Changes to a minibinder against an Escherichia coli YhcH/YjgK/YiaL family protein

The target is a YhcH/YjgK/YiaL family protein from Escherichia coli.

Target sequence: MFTSKLNEINKFKFIDRDLLAIIDFSRKLIINCQDTGKYDINEDAFIIIADDYTDAPDKKKWEVHEQYIDIQILLSGREYIGFTNSSMVVEENYLNEKDIAFGSIQSNENILLLEPGELAIFYPGEPHRPLCSKGKRELVKKAIVKVHKRVLDK

Starting binder sequence: LEAFIERQPAELRPLLRDFAPLIRHVMAEYNDEIDLDDPRDVDRVLLRPSGLFAHGPDADRLYRALRAR

Predicted structure:
Amino acid sequence: MFTSKLNEINKFKFIDRDLLAIIDFSRKLIINCQDTGKYDINEDAFIIIADDYTDAPDKKKWEVHEQYIDIQILLSGREYIGFTNSSMVVEENYLNEKDIAFGSIQSNENILLLEPGELAIFYPGEPHRPLCSKGKRELVKKAIVKVHKRVLDK
Amino acid sequence: LEAFIERQPAELRPLLRDFAPLIRHVMAEYNDEIDLDDPRDVDRVLLRPSGLFAHGPDADRLYRALRAR
Repeated sequence: MFTSKLNEINKFKFIDRDLLAIIDFSRKLIINCQDTGKYDINEDAFIIIADDYTDAPDKKKWEVHEQYIDIQILLSGREYIGFTNSSMVVEENYLNEKDIAFGSIQSNENILLLEPGELAIFYPGEPHRPLCSKGKRELVKKAIVKVHKRVLDK
Repeated sequence: LEAFIERQPAELRPLLRDFAPLIRHVMAEYNDEIDLDDPRDVDRVLLRPSGLFAHGPDADRLYRALRAR
């Protein structure tokens, strides 16, 4: 997991060059358009812009992906995202069909607060629990950039 | 959800059934308050960042078909 401001991520030279190029394209797209929808970037990447509500963490499931890198960018509102170094206990497995499994974690929960203009990168195999609130439900606008892990194959 | 699927054109029904477990998962998170005849609820379910937005033409075709209604 990596987190940064969207407009400062290009300083981090250890991040894969092709991944940074996709993030920069996404940043430019977001500046020009925040309408909800799915937008293709290339054969390996797409971006989703969506409105949603946060809710109490106990109403949200943990999730994991195996094929796509998950780049979560907050555009408005306030979002808490659970993350962990532990393995997820899989309760619903759609990894082969839809690149997602849902479940729970037993220990070592951490929480990340995203503010507008911030991002988090979740690599394949990293459990996360998005759309959490601390208190009241909040409306958020998000951009989610999905990048196939083969982009990292050099 | 089953009644909604049965109202859809025959060519769309197998696609909806393939996504139905994920659609039900999201509907449960909204306390079953989702109405798939409402375009905003279609967006909440099919643009959900948690993984319902499966890559590939089937997810795109389903999203476009439901939003065009």

Every structure and every effect on binding described here is a computer prediction, not a measurement.

1. What does F19M+R44D do to the starting binder? It ranks far worse, and the mutant cannot be placed reliably on the target. In the parent sequence, Phe19 in helix 2 rests against target Lys98, while Arg44 in helix 3 grazes target Asp51 and Tyr53. An aspartate so near target Asp51 could be repelled, though the loss of the aromatic ring may also matter.

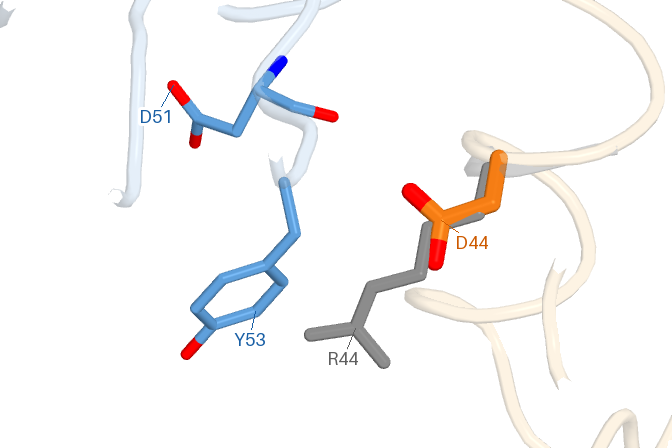
R44D is overlaid on the parent's pose near target Asp51 and Tyr53, with the old side chain gray, the new one orange and target residues blue. Here and below, any dashes link polar atoms that lie close in one sampled model; the text counts only contacts that most of the models share.

2. How does L47Q+H55F fare? The pair is computed to be unfavorable, with no dependable bound arrangement. Binder Leu47 in helix 3 originally lies against target Thr36, Gly37 and Ile48, and the binder's loop residue His55 meets target Phe46 and Tyr68. A polar glutamine may suit the leucine's patch poorly, but the two effects cannot be separated.

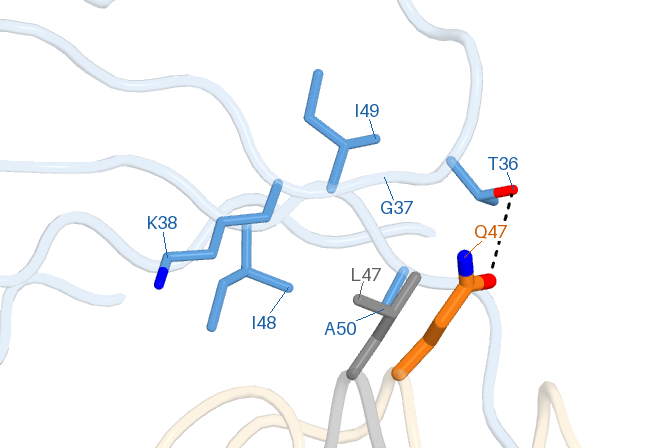
L47Q is shown with target Thr36, Gly37, Ile48 and Ala50.

3. What happens with L22M alone, in helix 2? It is a predicted loss. Binder Leu22 nestles among target Tyr94, Lys98, Ile100 and Phe102, and with methionine the binder's placement becomes uncertain. Both side chains are hydrophobic, which suggests that this site prefers the branched shape of leucine to a longer, more flexible chain.

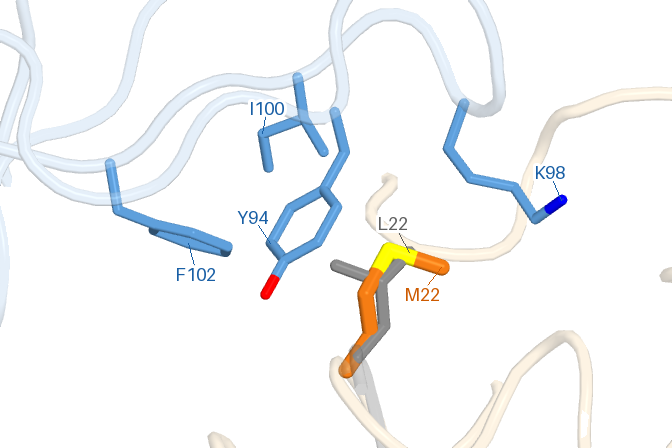
L22M is shown among target Tyr94, Lys98, Ile100 and Phe102.

4. What comes of Y30R+S50H+L52F? This mutant ranks better and becomes the parent sequence. In helix 2, binder Arg30 turns the tyrosine's hydrogen bond with target Asp52 into a salt bridge. In helix 3, where serine simply touched target Glu63, binder His50 hydrogen bonds to it and also reaches target Ile100 and Phe102. Binder position 52 has no lasting contact before or after. In the binder's loop, Phe53 settles against target Lys38 and Phe46, while His55 trades target Phe46 and Tyr68 for the Glu97 backbone. Charge pairing and fuller packing plausibly help, but no single change can take the credit.

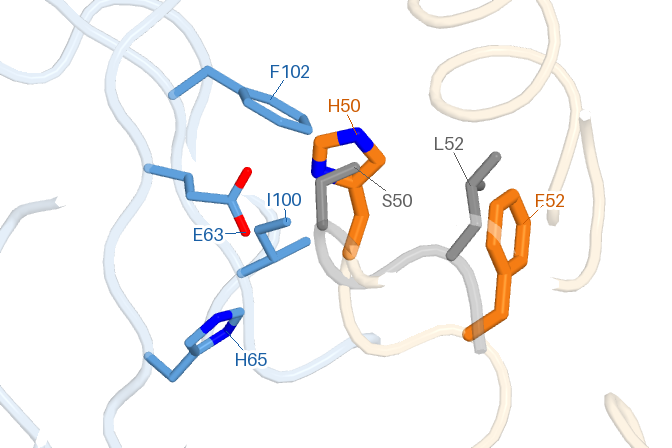
S50H+L52F is shown with target Glu63, His65, Ile100 and Phe102.

5. How does A54E+Y63F compare with the new parent sequence? It is predicted to be harmful. Binder loop position 54 stays against target Tyr68, and Phe63 in binder helix 4 sits more firmly on target Gly37 than the tyrosine did. However, binder His50 loses target Ile100, and binder His55 leaves target Glu97 to return to Phe46 and Tyr68. The cost may lie in these indirect shifts.

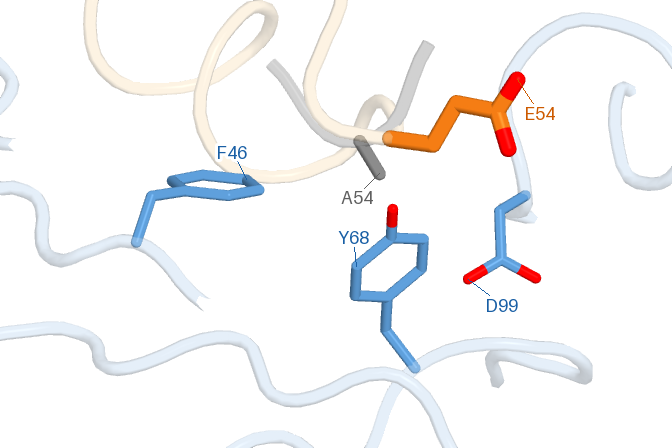
A54E appears beside target Phe46, Tyr68 and Asp99.

6. What is the effect of L47I? It is predicted to destabilize the complex. The leucine covers target Thr36, Gly37 and Ile48, whereas the isoleucine meets target Ala50 instead. Binder Phe53 also comes away from target Lys38 and Phe46, and binder His50 from target Ile100. Since the two side chains are isomers, the position of the branch appears to matter here, beyond size or hydrophobicity.

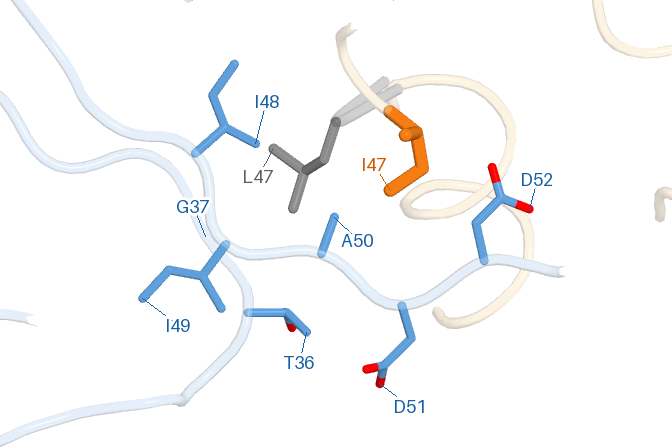
L47I is drawn with target Thr36, Gly37, Ile48 and Ala50.

7. Where does P21N+D43S+L47K rank? It ranks far worse, and no trustworthy complex emerges. In the parent sequence, Pro21 in helix 2 leans on target Tyr94, and Asp43 in helix 3 hydrogen bonds to target Thr36. The mutant alters both and puts a charge where binder Leu47 meets target Ile48. Any of these changes could contribute.

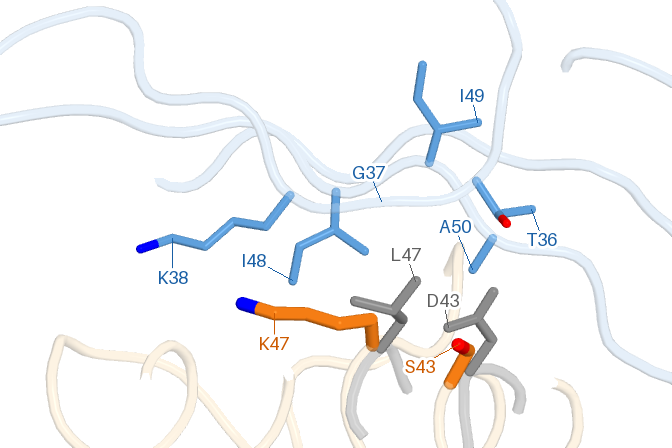
D43S+L47K is overlaid on the parent's pose near target Thr36, Gly37, Lys38 and Ile48.

8. What follows from H25D+H50G+D60E? The result is a large predicted loss, with the binding mode unresolved. Binder His25 in helix 2 normally touches target Lys61 and Phe102 and hydrogen bonds to target Glu92, which might repel an aspartate. Glycine removes the binder His50 ring from target Glu63, Ile100 and Phe102, and may loosen helix 3. D60E, in helix 4, lengthens the acid that pairs with target Lys38.

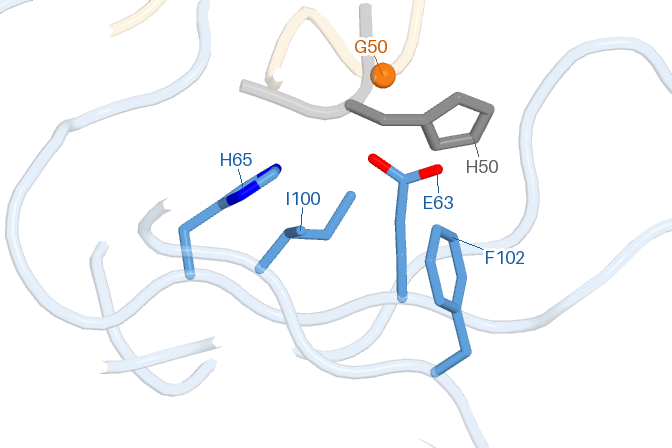
H50G appears with target Glu63, His65, Ile100 and Phe102.

9. What about R30M+L47D+D60L? It is computed to be strongly unfavorable and gives no credible docked structure. Neutral side chains cannot keep the salt bridges from binder Arg30 to target Asp52 and from binder Asp60 to target Lys38. An aspartate in place of binder Leu47 would also probably be costly to bury against target Ile48.

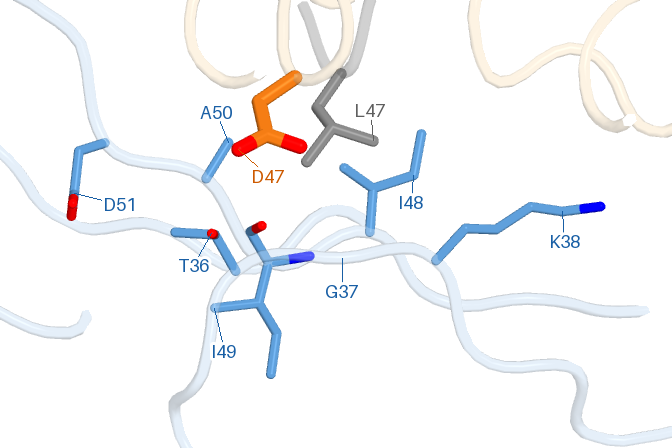
L47D is overlaid on the parent's pose beside target Gly37, Ile48 and Asp51.

10. How does the binder respond to D18S+R30Y+H50S? The mutant ranks worse. In helix 2, binder Asp18 and Arg30 give up salt bridges to target Lys98 and Asp52, and their replacements only skim the surface. Binder Ser50 makes a backbone hydrogen bond to target His65 but lacks the histidine's contacts with target Glu63, Ile100 and Phe102. Two changes revert to starting residues, so the result fits mutant 4, although D18S clouds the comparison.

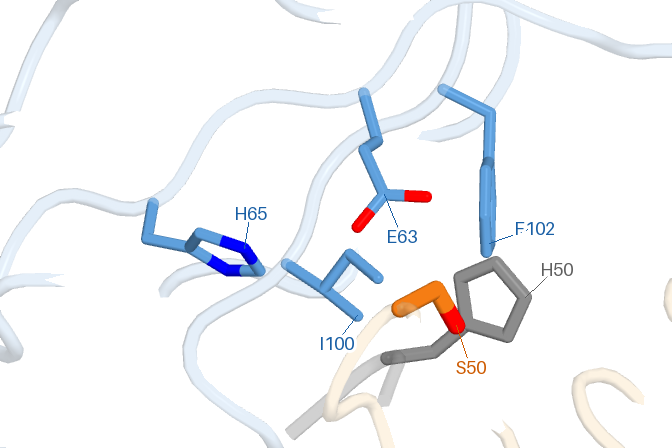
H50S is drawn with target Glu63, His65, Ile100 and Phe102.

11. What does the loop change F53L do? It is predicted to be harmless, ranking about level, and the parent sequence is kept. Binder Phe53 lies against target Lys38, Phe46 and Ile48, while the leucine finds no stable partner. Meanwhile binder Arg44 gains a salt bridge to target Asp51, and binder Ala54 moves from target Tyr68 to Phe46. These adjustments may offset the missing ring.

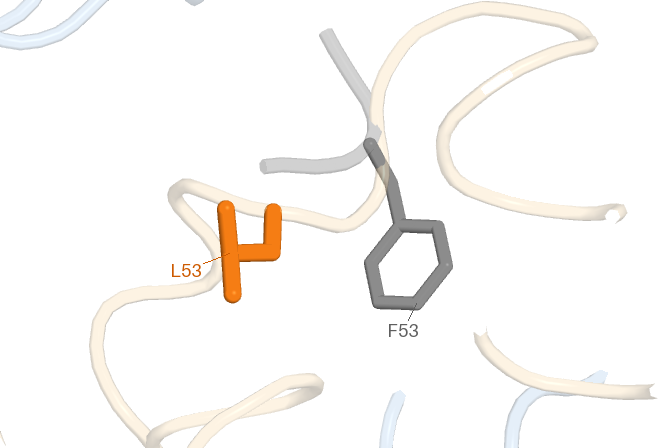
F53L is shown with the old binder overlaid on the new pose and no target residue near enough to draw.

12. How does D18V+E29F, in helix 2, turn out? It is predicted to be very harmful, leaving the binder's position in doubt. Binder Asp18 and Glu29 form salt bridges with target Lys98 and Lys60, respectively. Hydrophobic replacements cannot pair with those charges, which may explain the loss.

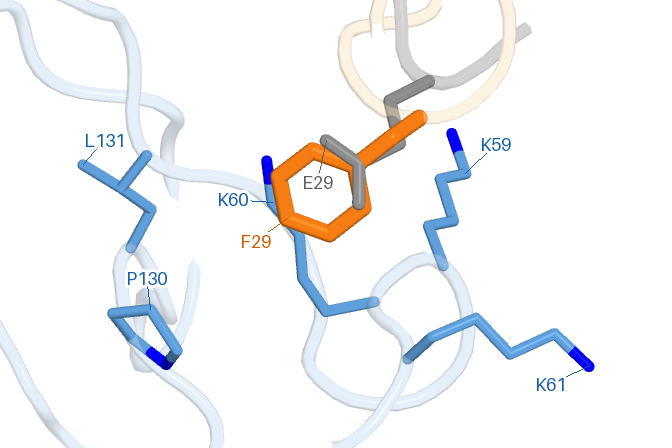
E29F is overlaid on the parent's pose near target Lys59, Lys60, Lys61 and Leu131.

13. What happens with P49F, in helix 3? It is predicted to be helpful and is carried forward. The proline touches target Ile144, yet the phenylalanine holds no consistent contact. Binder Arg44 gains a salt bridge to target Asp52 while nearing the like-charged target Arg137, and binder His50 loses its hydrogen bond to target Glu63. These contacts do not clearly explain the gain. Removing proline may let the helix adopt a better shape.

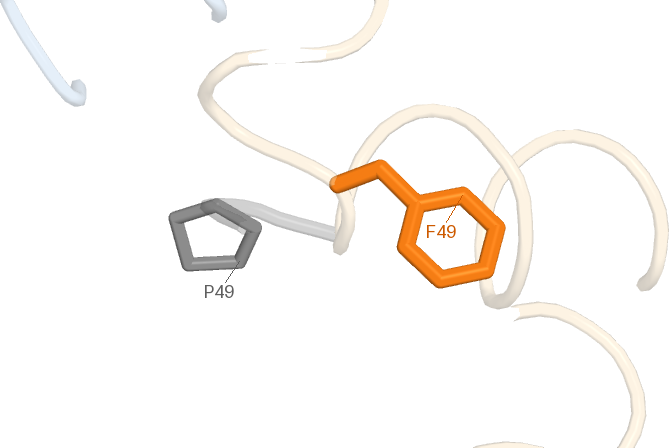
P49F is shown with the old binder overlaid on the new pose and no target residue within drawing range.

14. What results from E29A+H50V+D60R? It is predicted to destabilize the complex greatly, and no reliable pose is found. In the current parent sequence, Glu29 only brushes target Lys59, Lys60 and Lys61, and His50 rests on target Lys146. Binder Asp60 still pairs with target Lys38, so arginine there could turn attraction into repulsion, though its share of the loss is unknown.

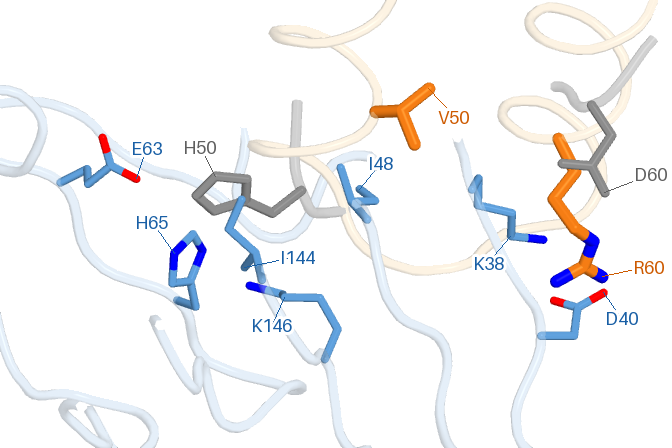
H50V+D60R is overlaid on the parent's pose with target Lys38, Asp40, Glu63 and Lys146.

15. How does F49L+F53I compare? It is a large predicted gain and becomes the parent sequence. Binder position 49 still lacks a steady partner, and binder Ile53 only grazes target Phe46, Lys98, Ile100 and Lys146, whereas the phenylalanine lay on target Lys38 and Ile48. Nearby, binder His50 now meets target Ile48, and binder Phe52 gains a backbone hydrogen bond to target His65, although binder Asp43 loses its bond to target Thr36. The benefit seems to come from a reseating of helix 3 and the loop, more than from contacts of the new side chains.

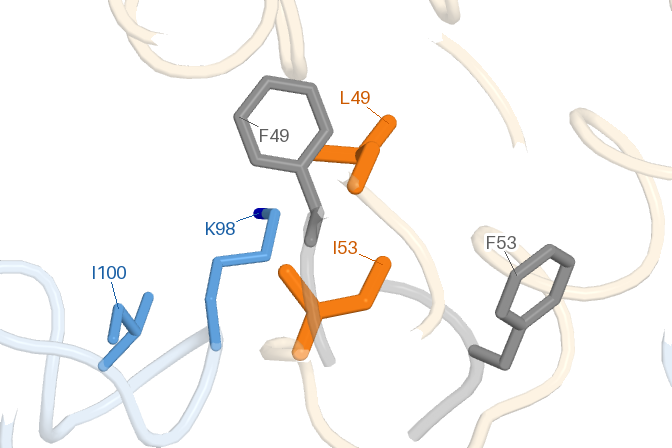
F49L+F53I is shown near target Lys98 and Ile100, with the old binder overlaid on the new pose.

16. Where does H25L+I53V stand? It ranks far worse. Binder Leu25 keeps the histidine's contact with target Lys61 and Phe102, but lies against target Glu92 without being able to hydrogen bond to it. Binder Val53 settles on target Lys98, which the isoleucine only brushed. Depriving the glutamate of its polar partner is a plausible cost, though the loop change may contribute.

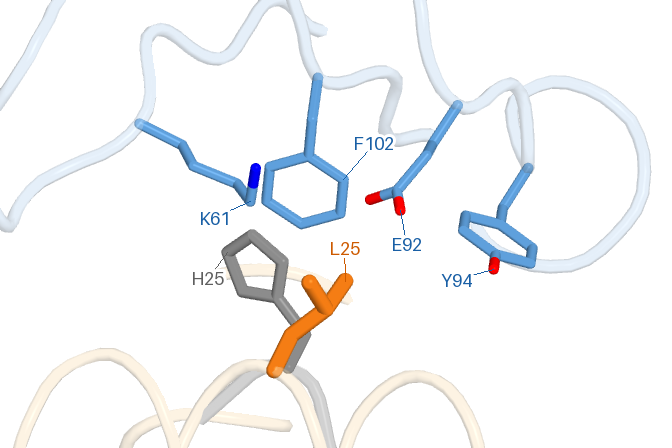
H25L appears among target Lys61, Glu92, Tyr94 and Phe102.

17. What is the outcome of E29V+G51V+A54V? It is computed to be highly unfavorable. Binder Val29 removes an acid from beside target Glu63 and touches target Lys60, while binder Val51 presses on target Ile48 and Ile144, which glycine hardly reached. But binder Val54 loses the alanine's contact with target Tyr68 and its backbone bond to target Lys98. Binder His25, Arg48 and Phe52 also lose their polar links to target Glu92, Glu63 and His65, respectively. The added bulk may push the binder out of register.

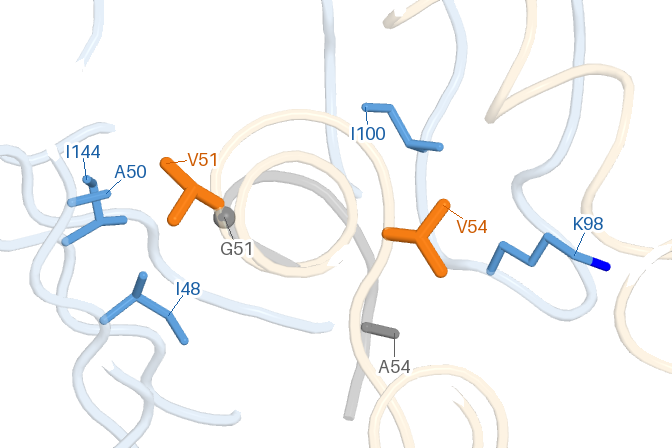
G51V+A54V is shown with target Ile48, Lys98 and Ile144, with the old binder overlaid on the new pose.

18. What does P21L+R30H+F52Y bring? It brings a large predicted loss. Binder Leu21 keeps the proline's contact with target Tyr94, and binder Tyr52 keeps the phenylalanine's contacts with target His65, Ile100 and Phe102. Binder His30 reduces the salt bridge with target Asp52 to a hydrogen bond. That weaker pairing may matter, but the contacts change too little to account fully for the drop.

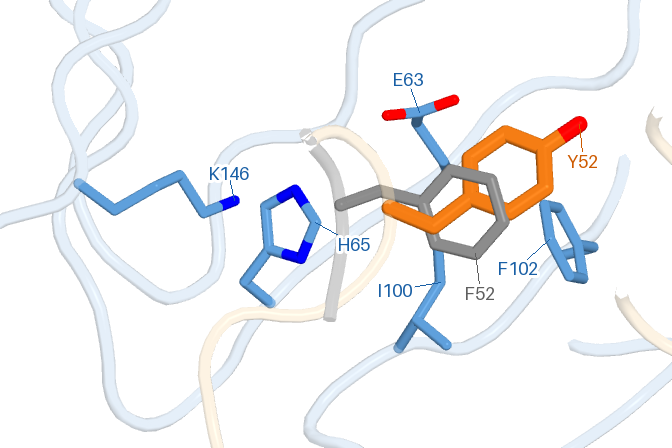
F52Y is drawn with target Glu63, His65, Ile100, Phe102 and Lys146.

The best design overall is mutant 15, which carries Y30R+P49L+S50H+L52F+F53I. It ranks far better than the starting binder, and its interface is predicted with confidence.

Final binder sequence: LEAFIERQPAELRPLLRDFAPLIRHVMAERNDEIDLDDPRDVDRVLLRLHGFIAHGPDADRLYRALRAR

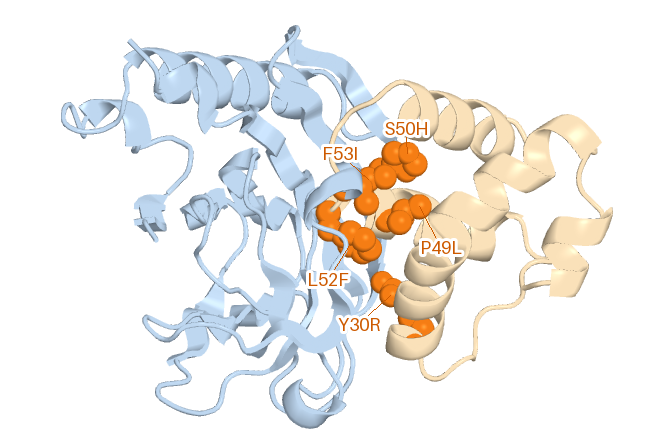
The whole final complex is shown with the target pale blue, the binder pale orange and the side chains that differ from the start as orange spheres.

What does this target want from a binder? The predictions favor leucine at binder position 22, against target Tyr94, Lys98 and Ile100, and at binder position 47, against target Gly37, Ile48 and Ala50. Even a conservative single change ranks worse at each. On the less direct evidence of combined changes, they also favor matched polar partners along helix 2: binder Asp18 for target Lys98, binder His25 for target Glu92, and binder Arg30 for target Asp52.

In helix 3 and the following loop, the favored arrangement places binder Arg48 by target Glu63, binder His50 on target Lys38 and Ile48, and binder Phe52 on target Ile100 and Phe102, with backbone hydrogen bonds to target His65 and Lys98. It has small residues at binder positions 51 and 54, and the pair Leu49 and Ile53, which make little direct contact. The predictions argue against proline at binder position 49 and, more tentatively, against polar or charged residues at 47, added bulk at 51 and 54, and hydrophobic replacements for the polar partners on helix 2.